Fitting a nanobody to an MmcQ-like protein

How does a binder grip a helical surface where carboxylates lie right beside hydrocarbon side chains? Covering the hydrocarbon is favorable, but taking water away from a charge has a cost. That was the problem posed to a nanobody by this site on an MmcQ-like protein from Actinomycetes.

The target sequence was: MTPEELKAACLDHHGAVEDFPFAPEVSVFKVAGKVFAITRLDEHPLAVSLKSDPDLAANLRAAHAAIRPGYHLNKRHWNTVTIDGSLGEEMVLDMIEDSYDLVVKSLTRAQRAALGG

The starting nanobody was: QVQLVESGGGLVQAGGSLRLSCAASRRFLRRKVVAWFRQAPGKEREFVAKIEFSYGVPTYGDSVKGRFTISRDNAEYLVYLQMDSLKPEDTAVYYCAAGDPFRRGYSAEEYDYWGQGTQVTVSS

Predicted structure:
Amino acid sequence: MTPEELKAACLDHHGAVEDFPFAPEVSVFKVAGKVFAITRLDEHPLAVSLKSDPDLAANLRAAHAAIRPGYHLNKRHWNTVTIDGSLGEEMVLDMIEDSYDLVVKSLTRAQRAALGG
Amino acid sequence: QVQLVESGGGLVQAGGSLRLSCAASRRFLRRKVVAWFRQAPGKEREFVAKIEFSYGVPTYGDSVKGRFTISRDNAEYLVYLQMDSLKPEDTAVYYCAAGDPFRRGYSAEEYDYWGQGTQVTVSS
């Protein structure tokens, strides 16, 4: 998975936008103003920080060396996933979709209605 | 419209092995928690094992830990329950269930989709 593919995968979700609230090299992907993915697209190796269910997040870290607790994030809900080829591309895509869906599920009724779906 | 289909049940002697399979449409199982429950006559459904389908992360009930293995086949979109060292106490109807990945997944009420069940009978 290339940096371009990672960016496209994050943006391929309804209402997803890219923002740079900290620095121009730090891509923050948001839905309804809430963060679901964070990456440095120019970093080697490529990595992405994603939200996960806390129990699943802990189990994923225990099962995969490429997955570690989120840096500067709530470690119970965030993992940093290294894109080093040890994880299947479909697994990474599902993690992105899970993170997006968790954030959407946390929206208020008004926020969800404004999103259109 | 979504239907889970169990297979692989049957009669086996104590100490033997069986492998159960659970199938559904490929798109359906992605990002689901898939679980096996079992029900012996006169008892409530008991959690056996679950797996996060996209990630392959398993969890086991205490009574089967070390004897049963849950796994999935990404290419075939199947979930398996390998049952080794079977005991007469394992005799039950085994059900495949699927549900939202954001739930604990130990209670039958947490699963929205169910198969019809497959009988496993372990003779002494």

All structures and changes in binding were computed, and none was checked by experiment. Residues are numbered sequentially along each chain, not by an antibody scheme. Each variant was made from the parent sequence, meaning the best design up to that point, and every replacement was in the nanobody.

We begin in CDR1 with R31F. The arginine lay against target D94, E97 and D98 and formed salt bridges to E97, D98 and D101. Predicted binding was far weaker, and the variant could not be placed reliably on the target. A phenyl ring probably offered these acids nothing to make up for the lost charge.

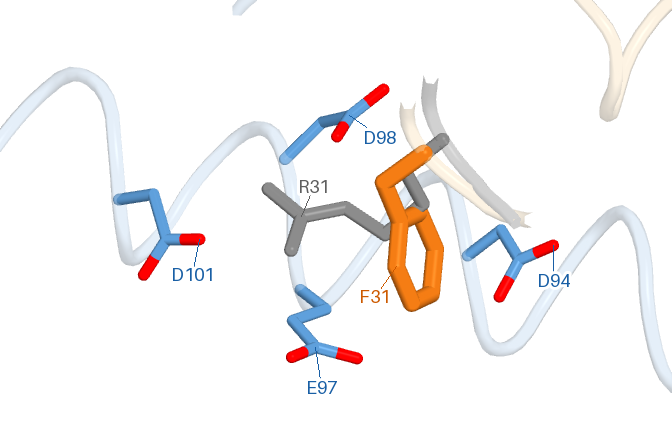
R31F laid onto the parent's pose near target D94, E97, D98 and D101, with the old side chain gray, the new one orange and target residues blue. In every panel, a dashed line is a polar contact in that particular model; the text follows the consensus of the predictions, so the two can differ.

In E52Y/D100G, the original glutamate touched target L56, and the aspartate paired with target K105. The modelled interaction got stronger, and this became the parent sequence. Y52 still rested on target L56, while G100 made no lasting contact. An aromatic ring plausibly suited leucine better, and shedding two negative charges may have helped near an acidic surface, but neither replacement was tested alone.

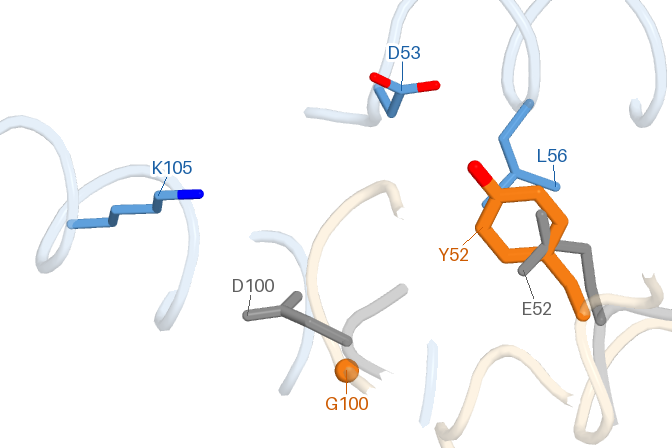
E52Y/D100G with target D53, L56 and K105.

R30Y replaced a CDR1 arginine that formed salt bridges to target D94 and E97. It was predicted to destabilize the complex severely. No dependable binding mode emerged, which suggests that a neutral hydroxyl could not stand in for a cation here.

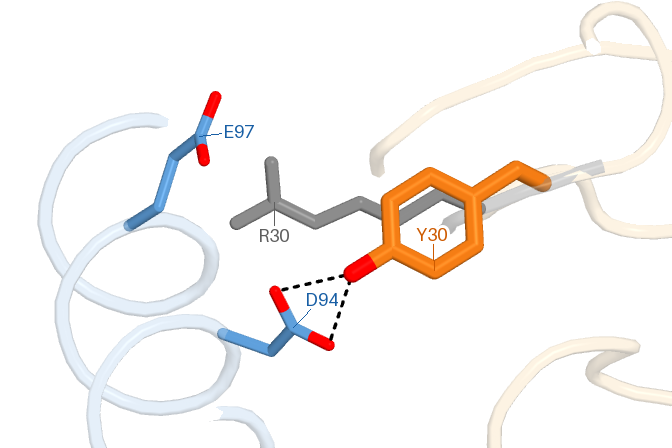
R30Y with target D94 and E97.

S54F/Y55Q/F102M spanned two loops. In CDR2, S54 hydrogen-bonded to target D94, while Y55 nestled among target L56, L60, M91, D94 and M95, hydrogen-bonding to D98 and the backbone of D94 and M95. In CDR3, F102 lay against target D101, L102 and K105. Predicted binding fell sharply, and the pose became uncertain. Losing the well-embedded tyrosine was a plausible cause, though any of the three replacements could have contributed.

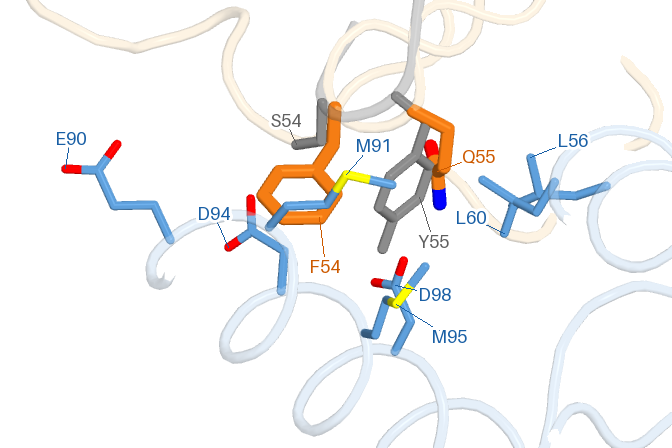
S54F and Y55Q laid onto the parent's pose near target L56, L60, M91, D94, M95 and D98.

T59Y changed a CDR2 threonine that had no consistent partner. It was predicted to stabilize the complex and was carried forward. The tyrosine leaned on target D55 and N59 and hydrogen-bonded to both, apparently delivering a hydroxyl where threonine was too short to reach.

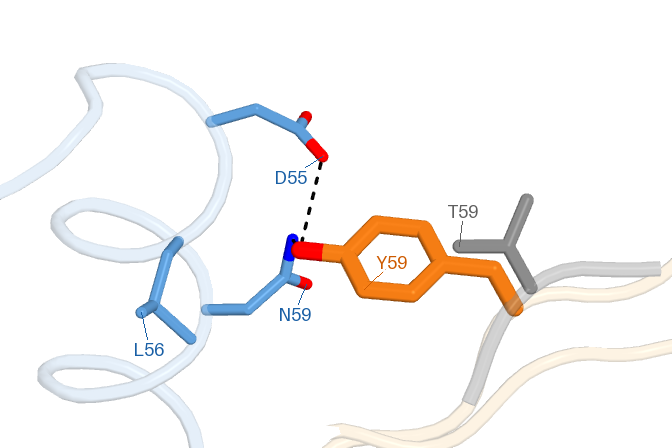
T59Y with target D55, L56 and N59.

Y59T/P101R/F102L took that tyrosine away from target D55 and N59 and altered CDR3. There, P101 only grazed target D98 and D101, and F102 covered target D101, L102 and K105. Predicted binding was stronger, so all three replacements entered the parent sequence.

The new R101 formed salt bridges to target D94, E97 and D98. The leucine kept contact with target D101 and L102 but not K105, and T59 just brushed target N59. CDR1 also changed partners: R30 traded target E97 for E90, and R31 gained a bridge to target D94 while losing some close packing. Another cation among the acids was the likeliest benefit, although no variant isolated it.

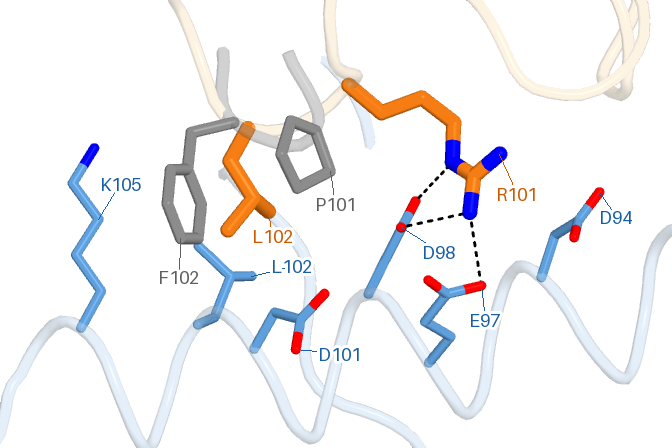
P101R and F102L with target D94, E97, D98, D101, L102 and K105.

V57S exchanged a CDR2 valine that sat against target N59 and L60. The modelled interaction got much weaker. Serine made only glancing contact with target L56, N59 and L60, and was probably too small and polar to cover the leucines.

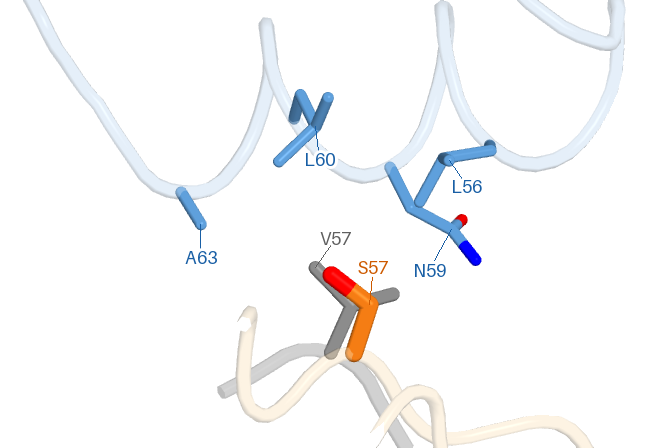
V57S with target L56, N59, L60 and A63.

Y106F/S107T involved two CDR3 residues with no persistent target contact. Predicted binding was essentially unchanged, and the parent sequence was retained. The new side chains found no partners either, as one might expect of conservative changes away from the interface.

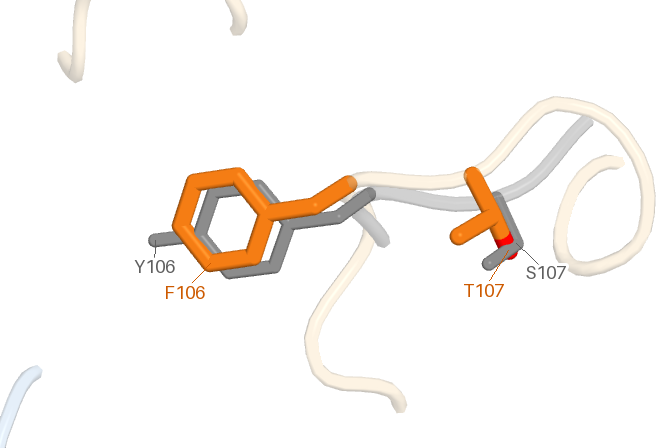
Y106F/S107T, with no target residue near enough to draw.

S54A/Y55N returned to CDR2. The serine hydrogen-bonded to target D94, and the tyrosine kept its earlier contacts, now with a backbone hydrogen bond to target H64 as well. The pair was predicted to destabilize the complex greatly, and no trustworthy pose was found. The missing serine hydroxyl, the missing ring or both could have been responsible.

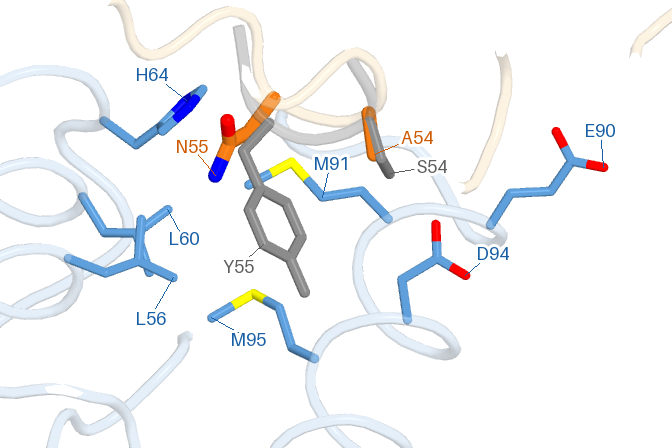
S54A/Y55N laid onto the parent's pose near target L56, L60, H64, M91, D94 and M95.

R30L/V57S/L102I touched all three loops. R30 paired with target E90 and D94, V57 met target N59 and L60, and the nanobody's L102 met the target's D101 and L102. Predicted binding was far weaker, with no clear placement of the nanobody. V57S had been costly alone, and removing the arginine probably added to that, so little could be concluded about the isoleucine.

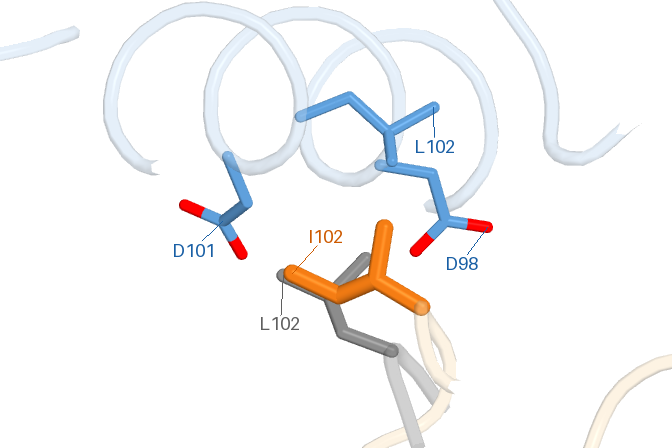
L102I with target D98, D101 and L102.

In R27K/Y52A/Y55Q, the CDR1 arginine had formed a salt bridge to target E90, Y52 had rested on target L56, and Y55 had occupied the target's leucine and methionine patch. The modelled interaction weakened drastically, leaving the geometry unresolved. Because lysine preserved the charge, the loss of two aromatic rings seemed the more likely explanation.

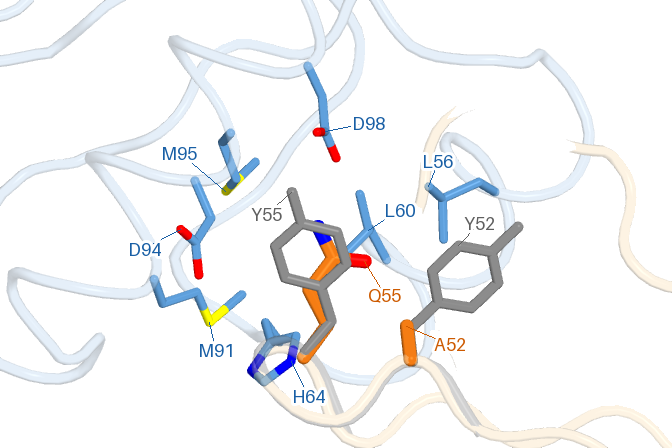
Y52A and Y55Q laid onto the parent's pose near target L56, L60, M91, D94, M95 and D98.

S54K put a lysine in place of the serine that hydrogen-bonded to target D94. Predicted binding was much weaker, and no convincing pose remained. Despite the acids nearby, a positive charge was not enough; this position probably lacked room for a long side chain.

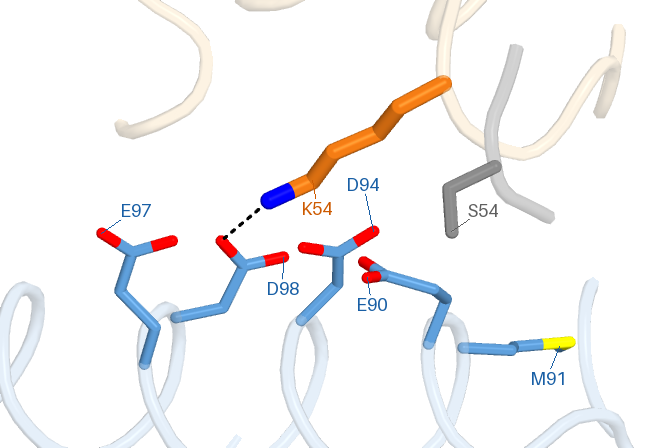
S54K with target E90, M91, D94, E97 and D98.

R30Y/Y52G replaced the arginine bridging target E90 and D94 and the tyrosine on target L56. This was predicted to destabilize the complex heavily, and the binding mode was uncertain. The result agreed with R30Y alone, and any further cost of the glycine could not be separated out.

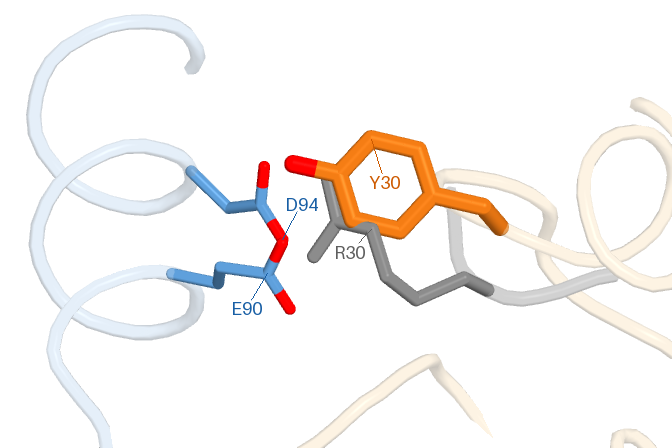
R30Y laid onto the parent's pose near target E90 and D94.

T59I changed the threonine that lightly brushed target N59. The modelled interaction got weaker. Isoleucine actually made fuller contact with that asparagine, so contact alone did not explain the result. Perhaps a purely hydrocarbon side chain was a poor neighbor for the polar amide.

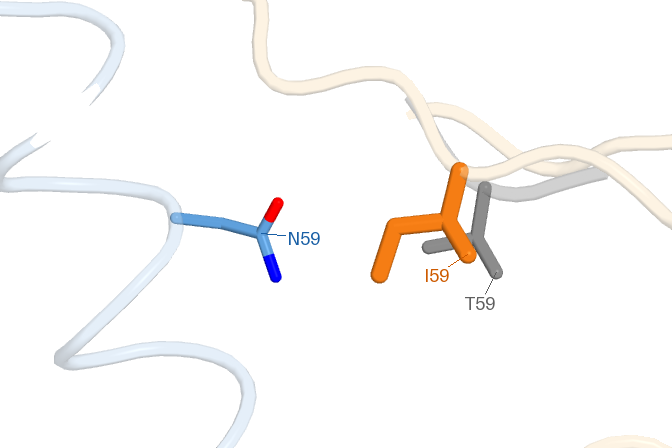
T59I with target N59.

T59Y revisited the same threonine beside target N59, now in a parent sequence carrying P101R/F102L. Predicted binding was stronger, and the replacement was kept. Tyrosine again lay against target D55 and N59 with hydrogen bonds to both, suggesting that its benefit carried over to the altered CDR3.

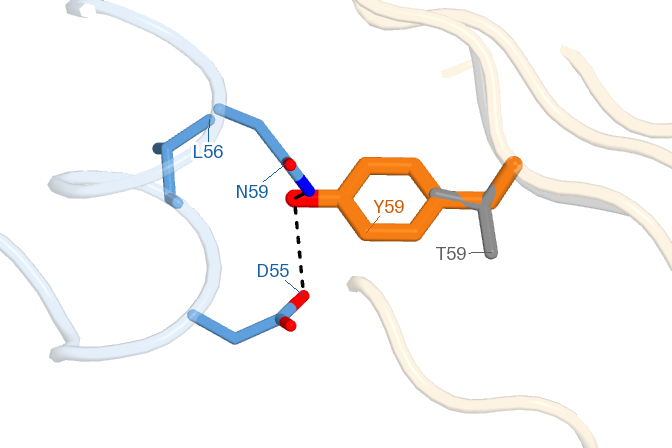
T59Y with target D55, L56 and N59.

Y59L then exchanged that tyrosine, with its bonds to target D55 and N59, for leucine. Predicted binding dropped steeply. Leucine scarcely reached target N59, both hydrogen bonds vanished, and the nanobody's R30 lost its close packing against target E90. Taken with threonine and isoleucine, this implied that the position rewarded reach combined with a polar tip.

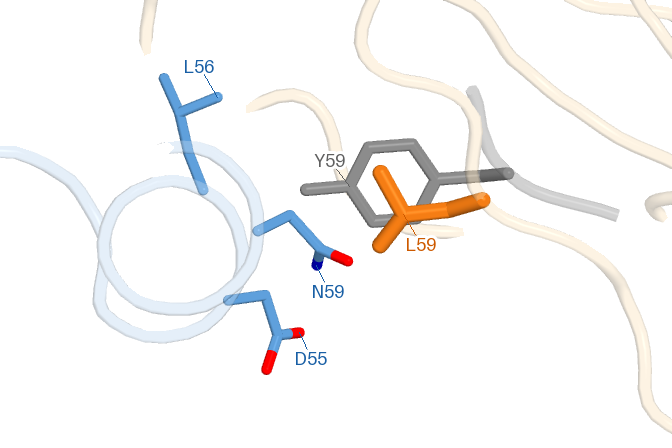
Y59L with target D55, L56 and N59.

The best design overall carried E52Y/T59Y/D100G/P101R/F102L. Its predicted binding was far stronger than that of the starting nanobody, and its interface was modelled with confidence.

Its sequence was: QVQLVESGGGLVQAGGSLRLSCAASRRFLRRKVVAWFRQAPGKEREFVAKIYFSYGVPYYGDSVKGRFTISRDNAEYLVYLQMDSLKPEDTAVYYCAAGGRLRRGYSAEEYDYWGQGTQVTVSS

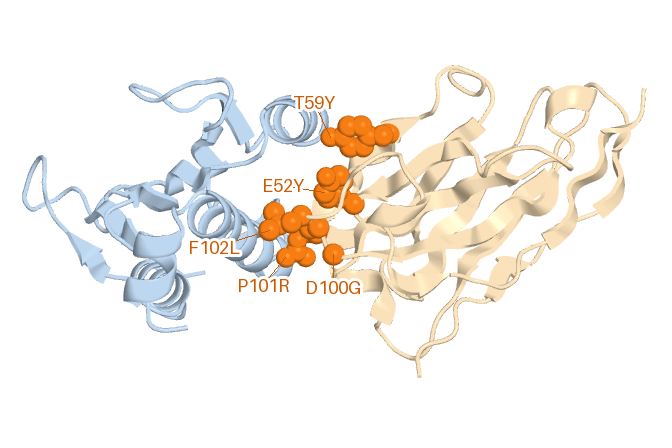
The final complex, with the target pale blue, the nanobody pale orange and the side chains that differ from the start as orange spheres.

So what did this target want? The predictions favored arginines at nanobody positions 30, 31 and 101, facing target E90, D94, E97 and D98, with the nanobody's R27 adding a salt bridge. Single replacements supported positions 30 and 31, whereas R101 arrived together with the leucine at 102.

In CDR2, they favored a small hydrogen-bonding serine at 54, a hydrophobic valine at 57 over the target's leucines, and a tyrosine at 59 reaching target D55 and N59. Tyrosines at 52 and 55 covered the hydrophobic patch, with Y55 also making hydrogen bonds, although neither position was ever changed alone.

The predictions argued against uncharged rings at 30 or 31, a long side chain at 54, a small polar one at 57, aliphatic ones at 59, and probably the loss of the ring at 55. The favored binder met acids with arginine, hydrocarbon with hydrocarbon, and the polar edge with a hydroxyl that could reach it.